# Replacements in a nanobody against a Paenibacillus LytTR protein

The target is a LytTR family transcriptional regulator DNA-binding domain-containing protein from Paenibacillus.

Target sequence: MISVTKELDASLIVIAVNDILFGEYDGSIERIKIHTHARTFYTTGSLIYWTTVLNNSGYNFLKADRYHMINVDNIVKLDSKLRYVYFDEQPTEESVVCKMAYHKFTKVSQELLKLNSRIVLT

Starting nanobody, numbered sequentially rather than by an antibody scheme: DVQLVESGGGLVQAGGSLGLSCAASGTISRGYSMGWYRQAPGKQREMVATSFSSGRTYYADSAKGRFTISRDNAKNTVYLQMNSLKPEDTAVYYCNYWFISADGGLVDYWGQGTQVTVSS

Modelled complex:
Amino acid sequence: MISVTKELDASLIVIAVNDILFGEYDGSIERIKIHTHARTFYTTGSLIYWTTVLNNSGYNFLKADRYHMINVDNIVKLDSKLRYVYFDEQPTEESVVCKMAYHKFTKVSQELLKLNSRIVLT
Amino acid sequence: DVQLVESGGGLVQAGGSLGLSCAASGTISRGYSMGWYRQAPGKQREMVATSFSSGRTYYADSAKGRFTISRDNAKNTVYLQMNSLKPEDTAVYYCNYWFISADGGLVDYWGQGTQVTVSS
């Protein structure tokens, strides 16, 4: 469980770590966006800090690049054409996606496939 | 640091069998995977079989039905039983050990390799 906010500078709420799909640093608001299937939440700090404390707590987060930490256990599909990481078996236009930087996708996809046997590459 | 020791390679006739083993020692991470890769002369290193930290296994198409990966977590050792060997299986076989470090990076270690030669 971790404490996050629904809006910038709003009251704290508690979410389950297993509900986290990925974290994304947004420099324009100086916050980490915490993406879940339900909605986006917000927290402060660095991605390195959060990745480290979550992994030391028994979770499985890959720091994919400077702006993204991905919960490997929630990944379902990789799309090599779009360079998307999906967390749904049948993604729609409203599904949460993690879009990787172009030059990082090949390395990151190889790492994700090495870490989670259930990921489907398309 | 993790050290890997492969054993079990050698020369075998086509249609024969070999068992490989790889023992990991040193500072063993809590959630690690191990697997076997191979590299034939003039070719790129390729995955053969993987034993994920979850307990699931995965095989390259060339290994399915002939090779079996297994693991002894008490000994931090992975095994590759290779049956129905073909000359095309001739390669150096490498053990690989990997995990996600606390800072979120993938860390891996490689063994020195063991030669498998399948004569026709």

None of these binders has been made or assayed; all structures and outcomes are computed.

## CDR3 and the target helices

The first candidate carries D103E in CDR3, where the aspartate only grazes target I48, T51, T52 and K63. When D103E enters the starting design, predicted binding improves, and this becomes the current lead. The glutamate still only brushes target T51, T52 and K63, so the contacts do not explain the gain.

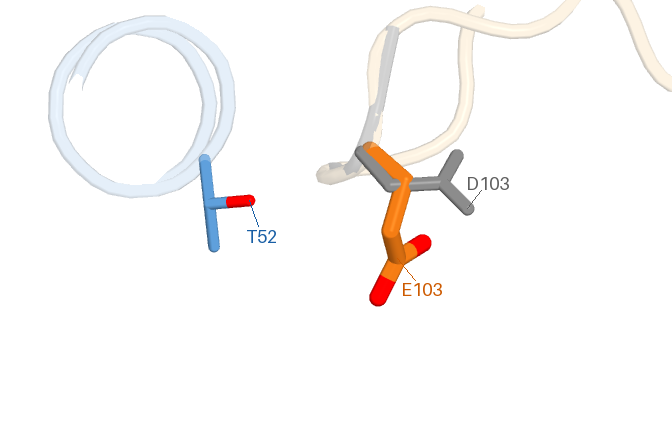
D103E beside target T52, with the old side chain gray, the new one orange and the target blue. These views use one predicted model apiece and draw its polar contacts as dashes; some don't hold up in repeat predictions, and the text doesn't count them.

D108S replaces a CDR3 aspartate that forms a salt bridge with target K114. In the current lead, it appears strongly unfavorable to predicted binding and is dropped. The binder can no longer be placed reliably, probably because a short, neutral serine cannot balance the lysine's charge.

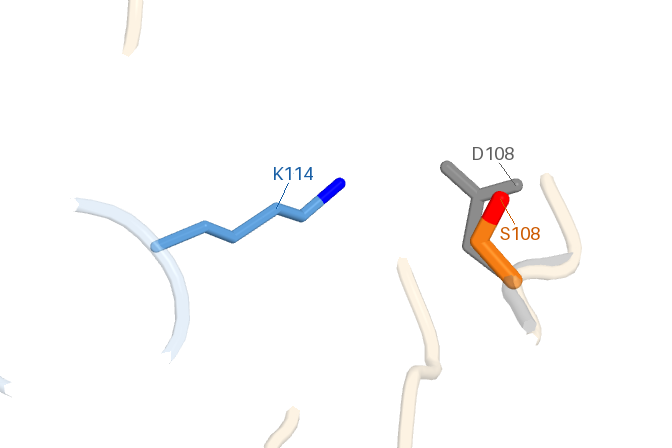
D108S laid onto the earlier design's pose, with target K114.

A102T alters a CDR3 alanine whose backbone hydrogen-bonds to target N55. For modelled binding, the replacement is highly detrimental, and alanine stays. No dependable pose emerges. Threonine branches next to the backbone and may crowd the target helix or distort the loop.

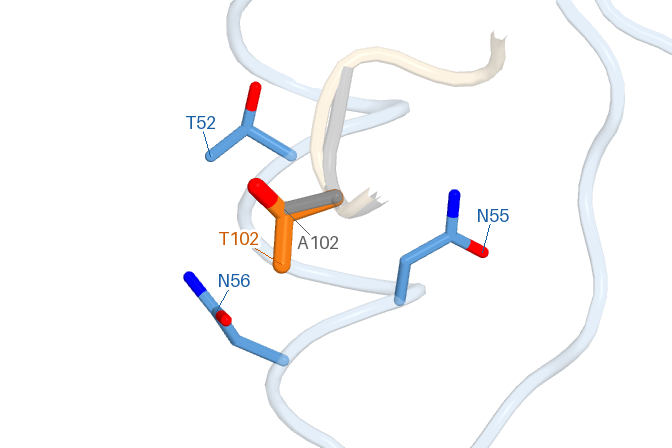
A102T with target T52, N55 and N56.

W98S removes a CDR3 tryptophan that lies against target K114 and hydrogen-bonds to its backbone. The direction of predicted binding is steeply downward, so tryptophan is retained. The complex becomes uncertain, plausibly because serine offers neither the indole's broad surface nor its reach as a hydrogen-bond donor.

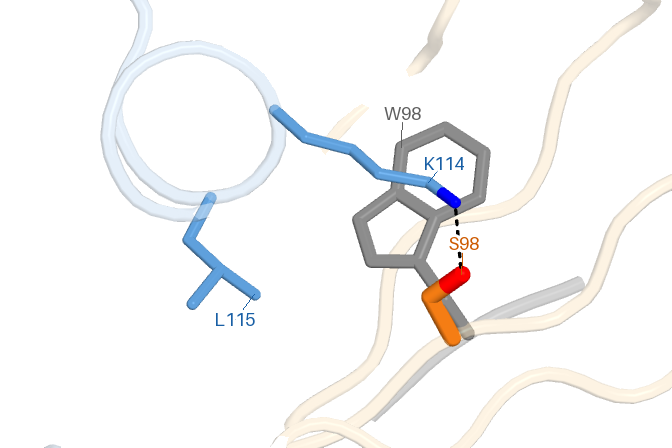
W98S with target K114 and L115.

## Around target K114 and S117

Y58N changes a CDR2 tyrosine that makes only glancing contact with target S117. The Y58N form is predicted to grip the target more tightly and becomes the current lead, with D103E carried along. Asparagine likewise only skims S117, while binder E103 now settles against target I48. The benefit may be indirect, as the local contacts hardly change.

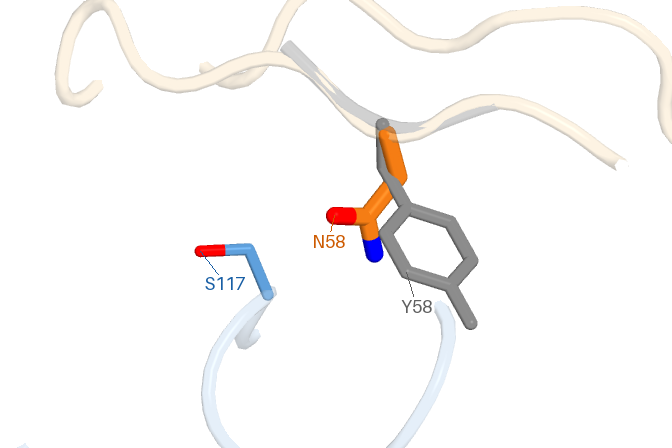
Y58N with target S117.

N96W replaces a CDR3 asparagine that hydrogen-bonds to target K114. With N96W, the binder is expected to bind far less readily, and the candidate is set aside. It has no trustworthy placement. Tryptophan lacks the amide oxygen that can accept a hydrogen bond, and its bulk may crowd the lysine.

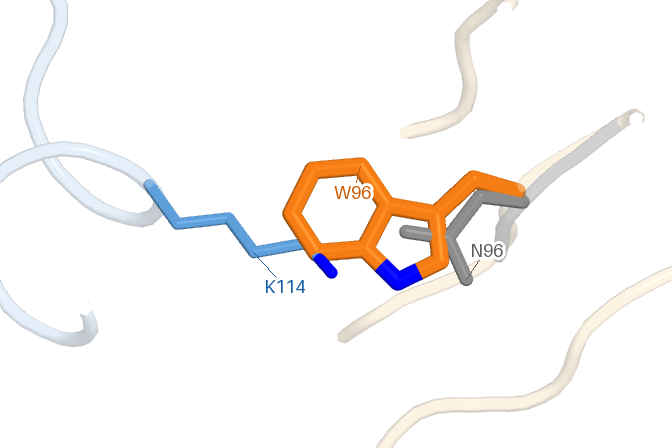
N96W laid onto the earlier design's pose, with target K114.

F52Y adds a hydroxyl to a CDR2 ring that rests on target L115, N116 and S117. When it enters the current lead, predicted binding holds about steady, and phenylalanine stays. Tyrosine retains target L115 and S117 but not N116, suggesting that the shared ring does the useful work.

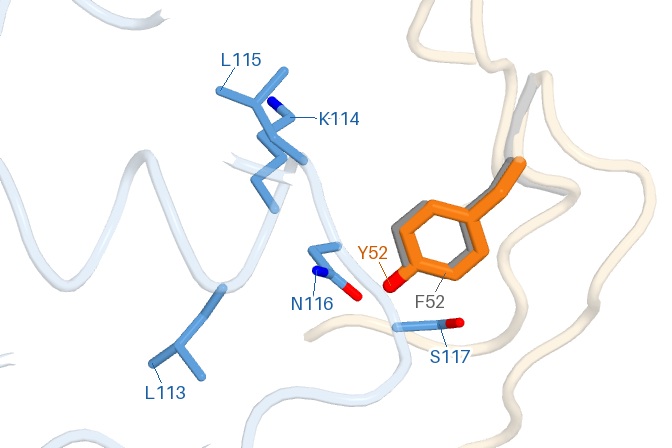
F52Y with target L113 through S117.

## CDR3 and CDR2 across the site

S101F replaces a CDR3 serine whose backbone hydrogen-bonds to target N55. The replacement seems unfavorable to computed binding and is not kept. Phenylalanine finds no lasting contact, and the pose shifts. Binder F52 leaves target N116 and S117, while binder W98 gains contact with target L115. Binder R56 moves away from target R118 to pair with target D73, but binder K64 brings another positive charge near R118. The large ring probably does not fit the original arrangement.

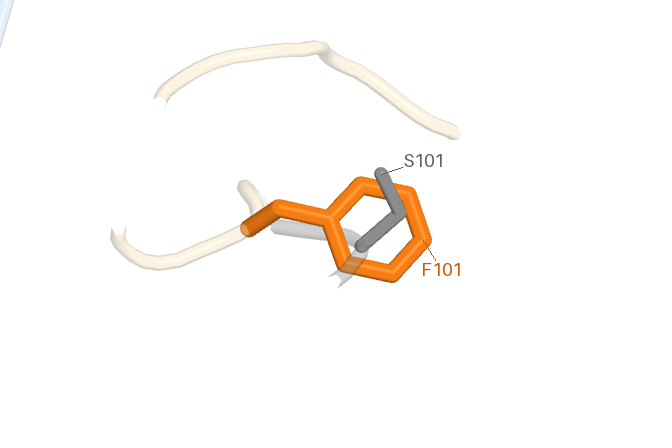
S101F with the old binder laid onto the new pose and no target residue near enough to draw.

I100L reshapes a CDR3 side chain that sits against target N60 and L115. For predicted binding, I100L is beneficial, and it joins D103E + Y58N in the current lead. Leucine keeps those neighbors and also reaches L62 on a target strand. Moving the branch away from the backbone likely improves the fit.

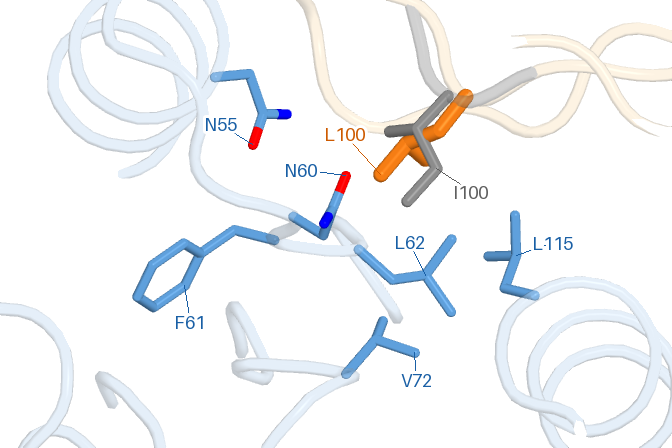
I100L with target N55, N60, F61, L62, V72 and L115.

D108E lengthens the CDR3 acid paired with target K114. Predicted binding shows no clear movement, so aspartate remains. Glutamate preserves the salt bridge, although binder L106 loses its contact with that lysine. Set beside D108S, this suggests that charge matters more than exact length.

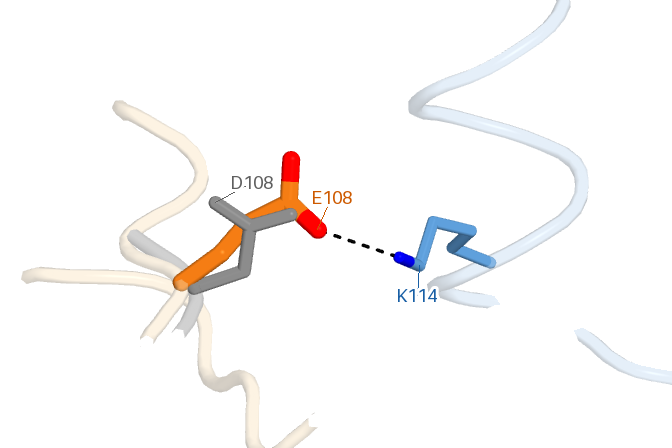
D108E with target K114.

N58Y restores the original CDR2 tyrosine, replacing an asparagine that in the current lead hydrogen-bonds to the backbone of target S117. This form is modelled to hold the target less tightly, and asparagine stays. Tyrosine makes no consistent contact. Both directions of the swap favor the small amide, perhaps because it fits closer to the target loop.

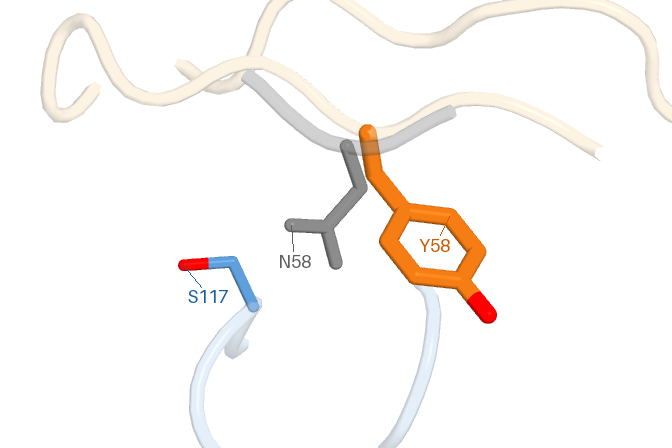
N58Y with target S117.

## The middle of CDR3

G104L adds a side chain to a glycine that shares a backbone-to-backbone hydrogen bond with target K63. Carrying G104L, the binder is predicted to bind much less readily, so glycine is kept. Leucine has no stable partner, and binder S101 and A102 lose their backbone bonds to target N55, though A102 gains contact with target T52. Glycine probably permits a loop shape that leucine cannot adopt.

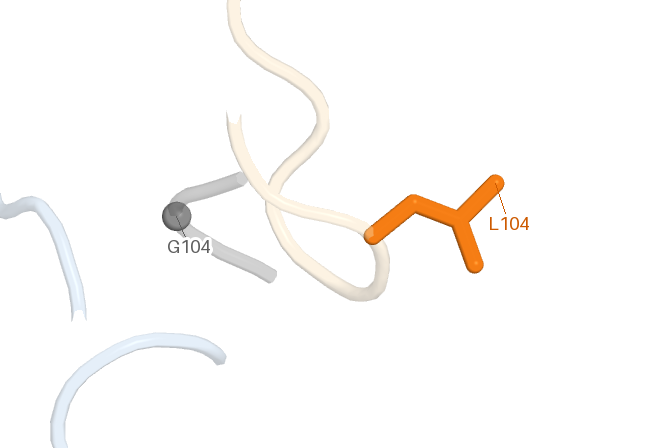
G104L with the old binder laid onto the new pose and no target residue near enough to draw.

E103R reverses the charge of the binder residue leaning on target I48. When it is introduced, computed binding is essentially unchanged, and glutamate remains. Arginine also lies against I48. Since glutamate outperforms aspartate and arginine matches glutamate, length seems more relevant here than charge.

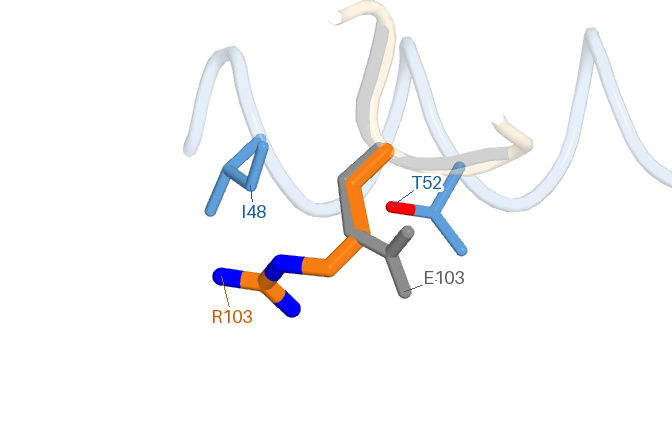
E103R with target I48 and T52.

L100N puts an amide where the binder's leucine meets target N60, L62 and L115. It appears inconsequential for predicted binding, and leucine stays. Asparagine loses target L62 but keeps L115, and it hydrogen-bonds to target N60 and the backbone of F61. These polar contacts may offset the lost packing. Asparagine also branches at the same point as leucine, unlike isoleucine.

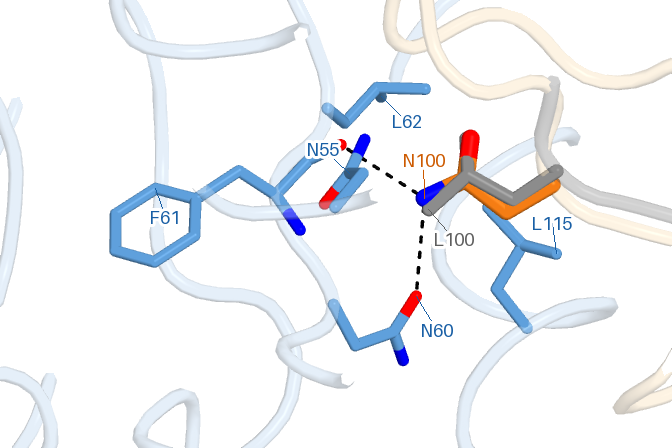
L100N with target N55, N60, F61, L62 and L115.

## The end of CDR3 beside target K114

L106Y enlarges a binder side chain nestled against target E111, K114 and L115. For modelled binding, L106Y is neutral, and it is not carried forward. Tyrosine keeps these neighbors and hydrogen-bonds to K114, as does the binder's framework Y37, while binder D108 loses its salt bridge. The new bonds may compensate for that loss.

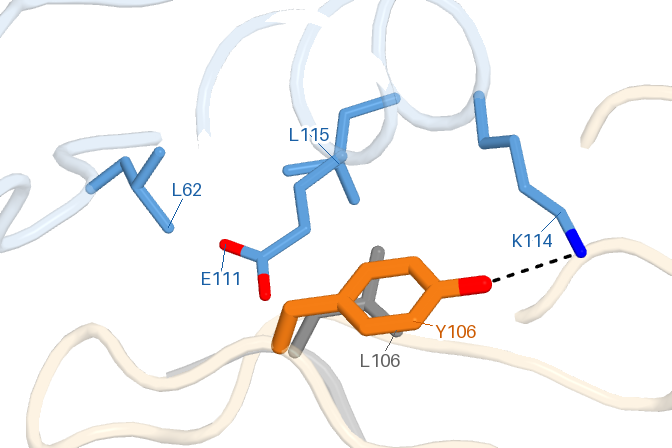
L106Y with target L62, E111, K114 and L115.

D108Y puts an aromatic ring in place of the binder's acid that pairs with target K114. Predicted binding moves sharply downward, and the current lead stands. Tyrosine makes no persistent contact, and binder R56 comes off target S117. Elsewhere, binder Y37 hydrogen-bonds to target K114, binder L100 meets target F61, and binder A102 forms a backbone bond with target T52. These gains apparently cannot make up for removing the negative charge.

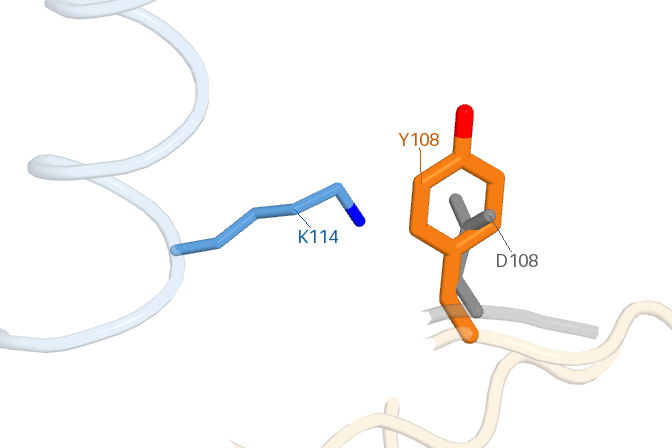
D108Y with target K114.

## What the target wants

The best design is Y58N + I100L + D103E. It has a confidently modelled interface and is predicted to bind far better than the start.

Final sequence: DVQLVESGGGLVQAGGSLGLSCAASGTISRGYSMGWYRQAPGKQREMVATSFSSGRTNYADSAKGRFTISRDNAKNTVYLQMNSLKPEDTAVYYCNYWFLSAEGGLVDYWGQGTQVTVSS

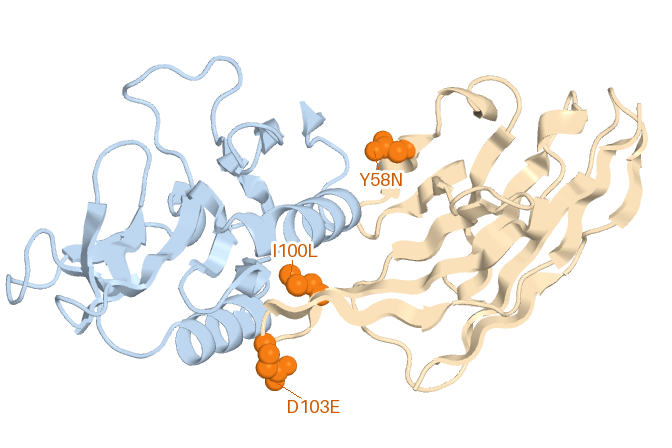
The whole final complex, with the target pale blue, the binder pale orange and the side chains of Y58N + I100L + D103E as orange spheres.

The predictions favor a binder that surrounds target K114, with an acid at position 108, a small hydrogen-bonding side chain at 96 and tryptophan at 98. Leucine or tyrosine serves at binder 106. The middle of CDR3 does best with small S101, A102 and G104, whose backbones bond to target N55 and K63. Binder 100 prefers leucine or asparagine to isoleucine, and 103 suits a long side chain of either charge beside target I48. In CDR2, the predictions favor phenylalanine or tyrosine at 52 and asparagine at 58, near target S117.

On the binder, they argue against removing the charge at 108, shrinking W98, returning tyrosine to 58, or adding bulk at 96, 101, 102 or 104. The predicted gains come from adjusting positions 58, 100 and 103 while leaving the partners of target K114 intact.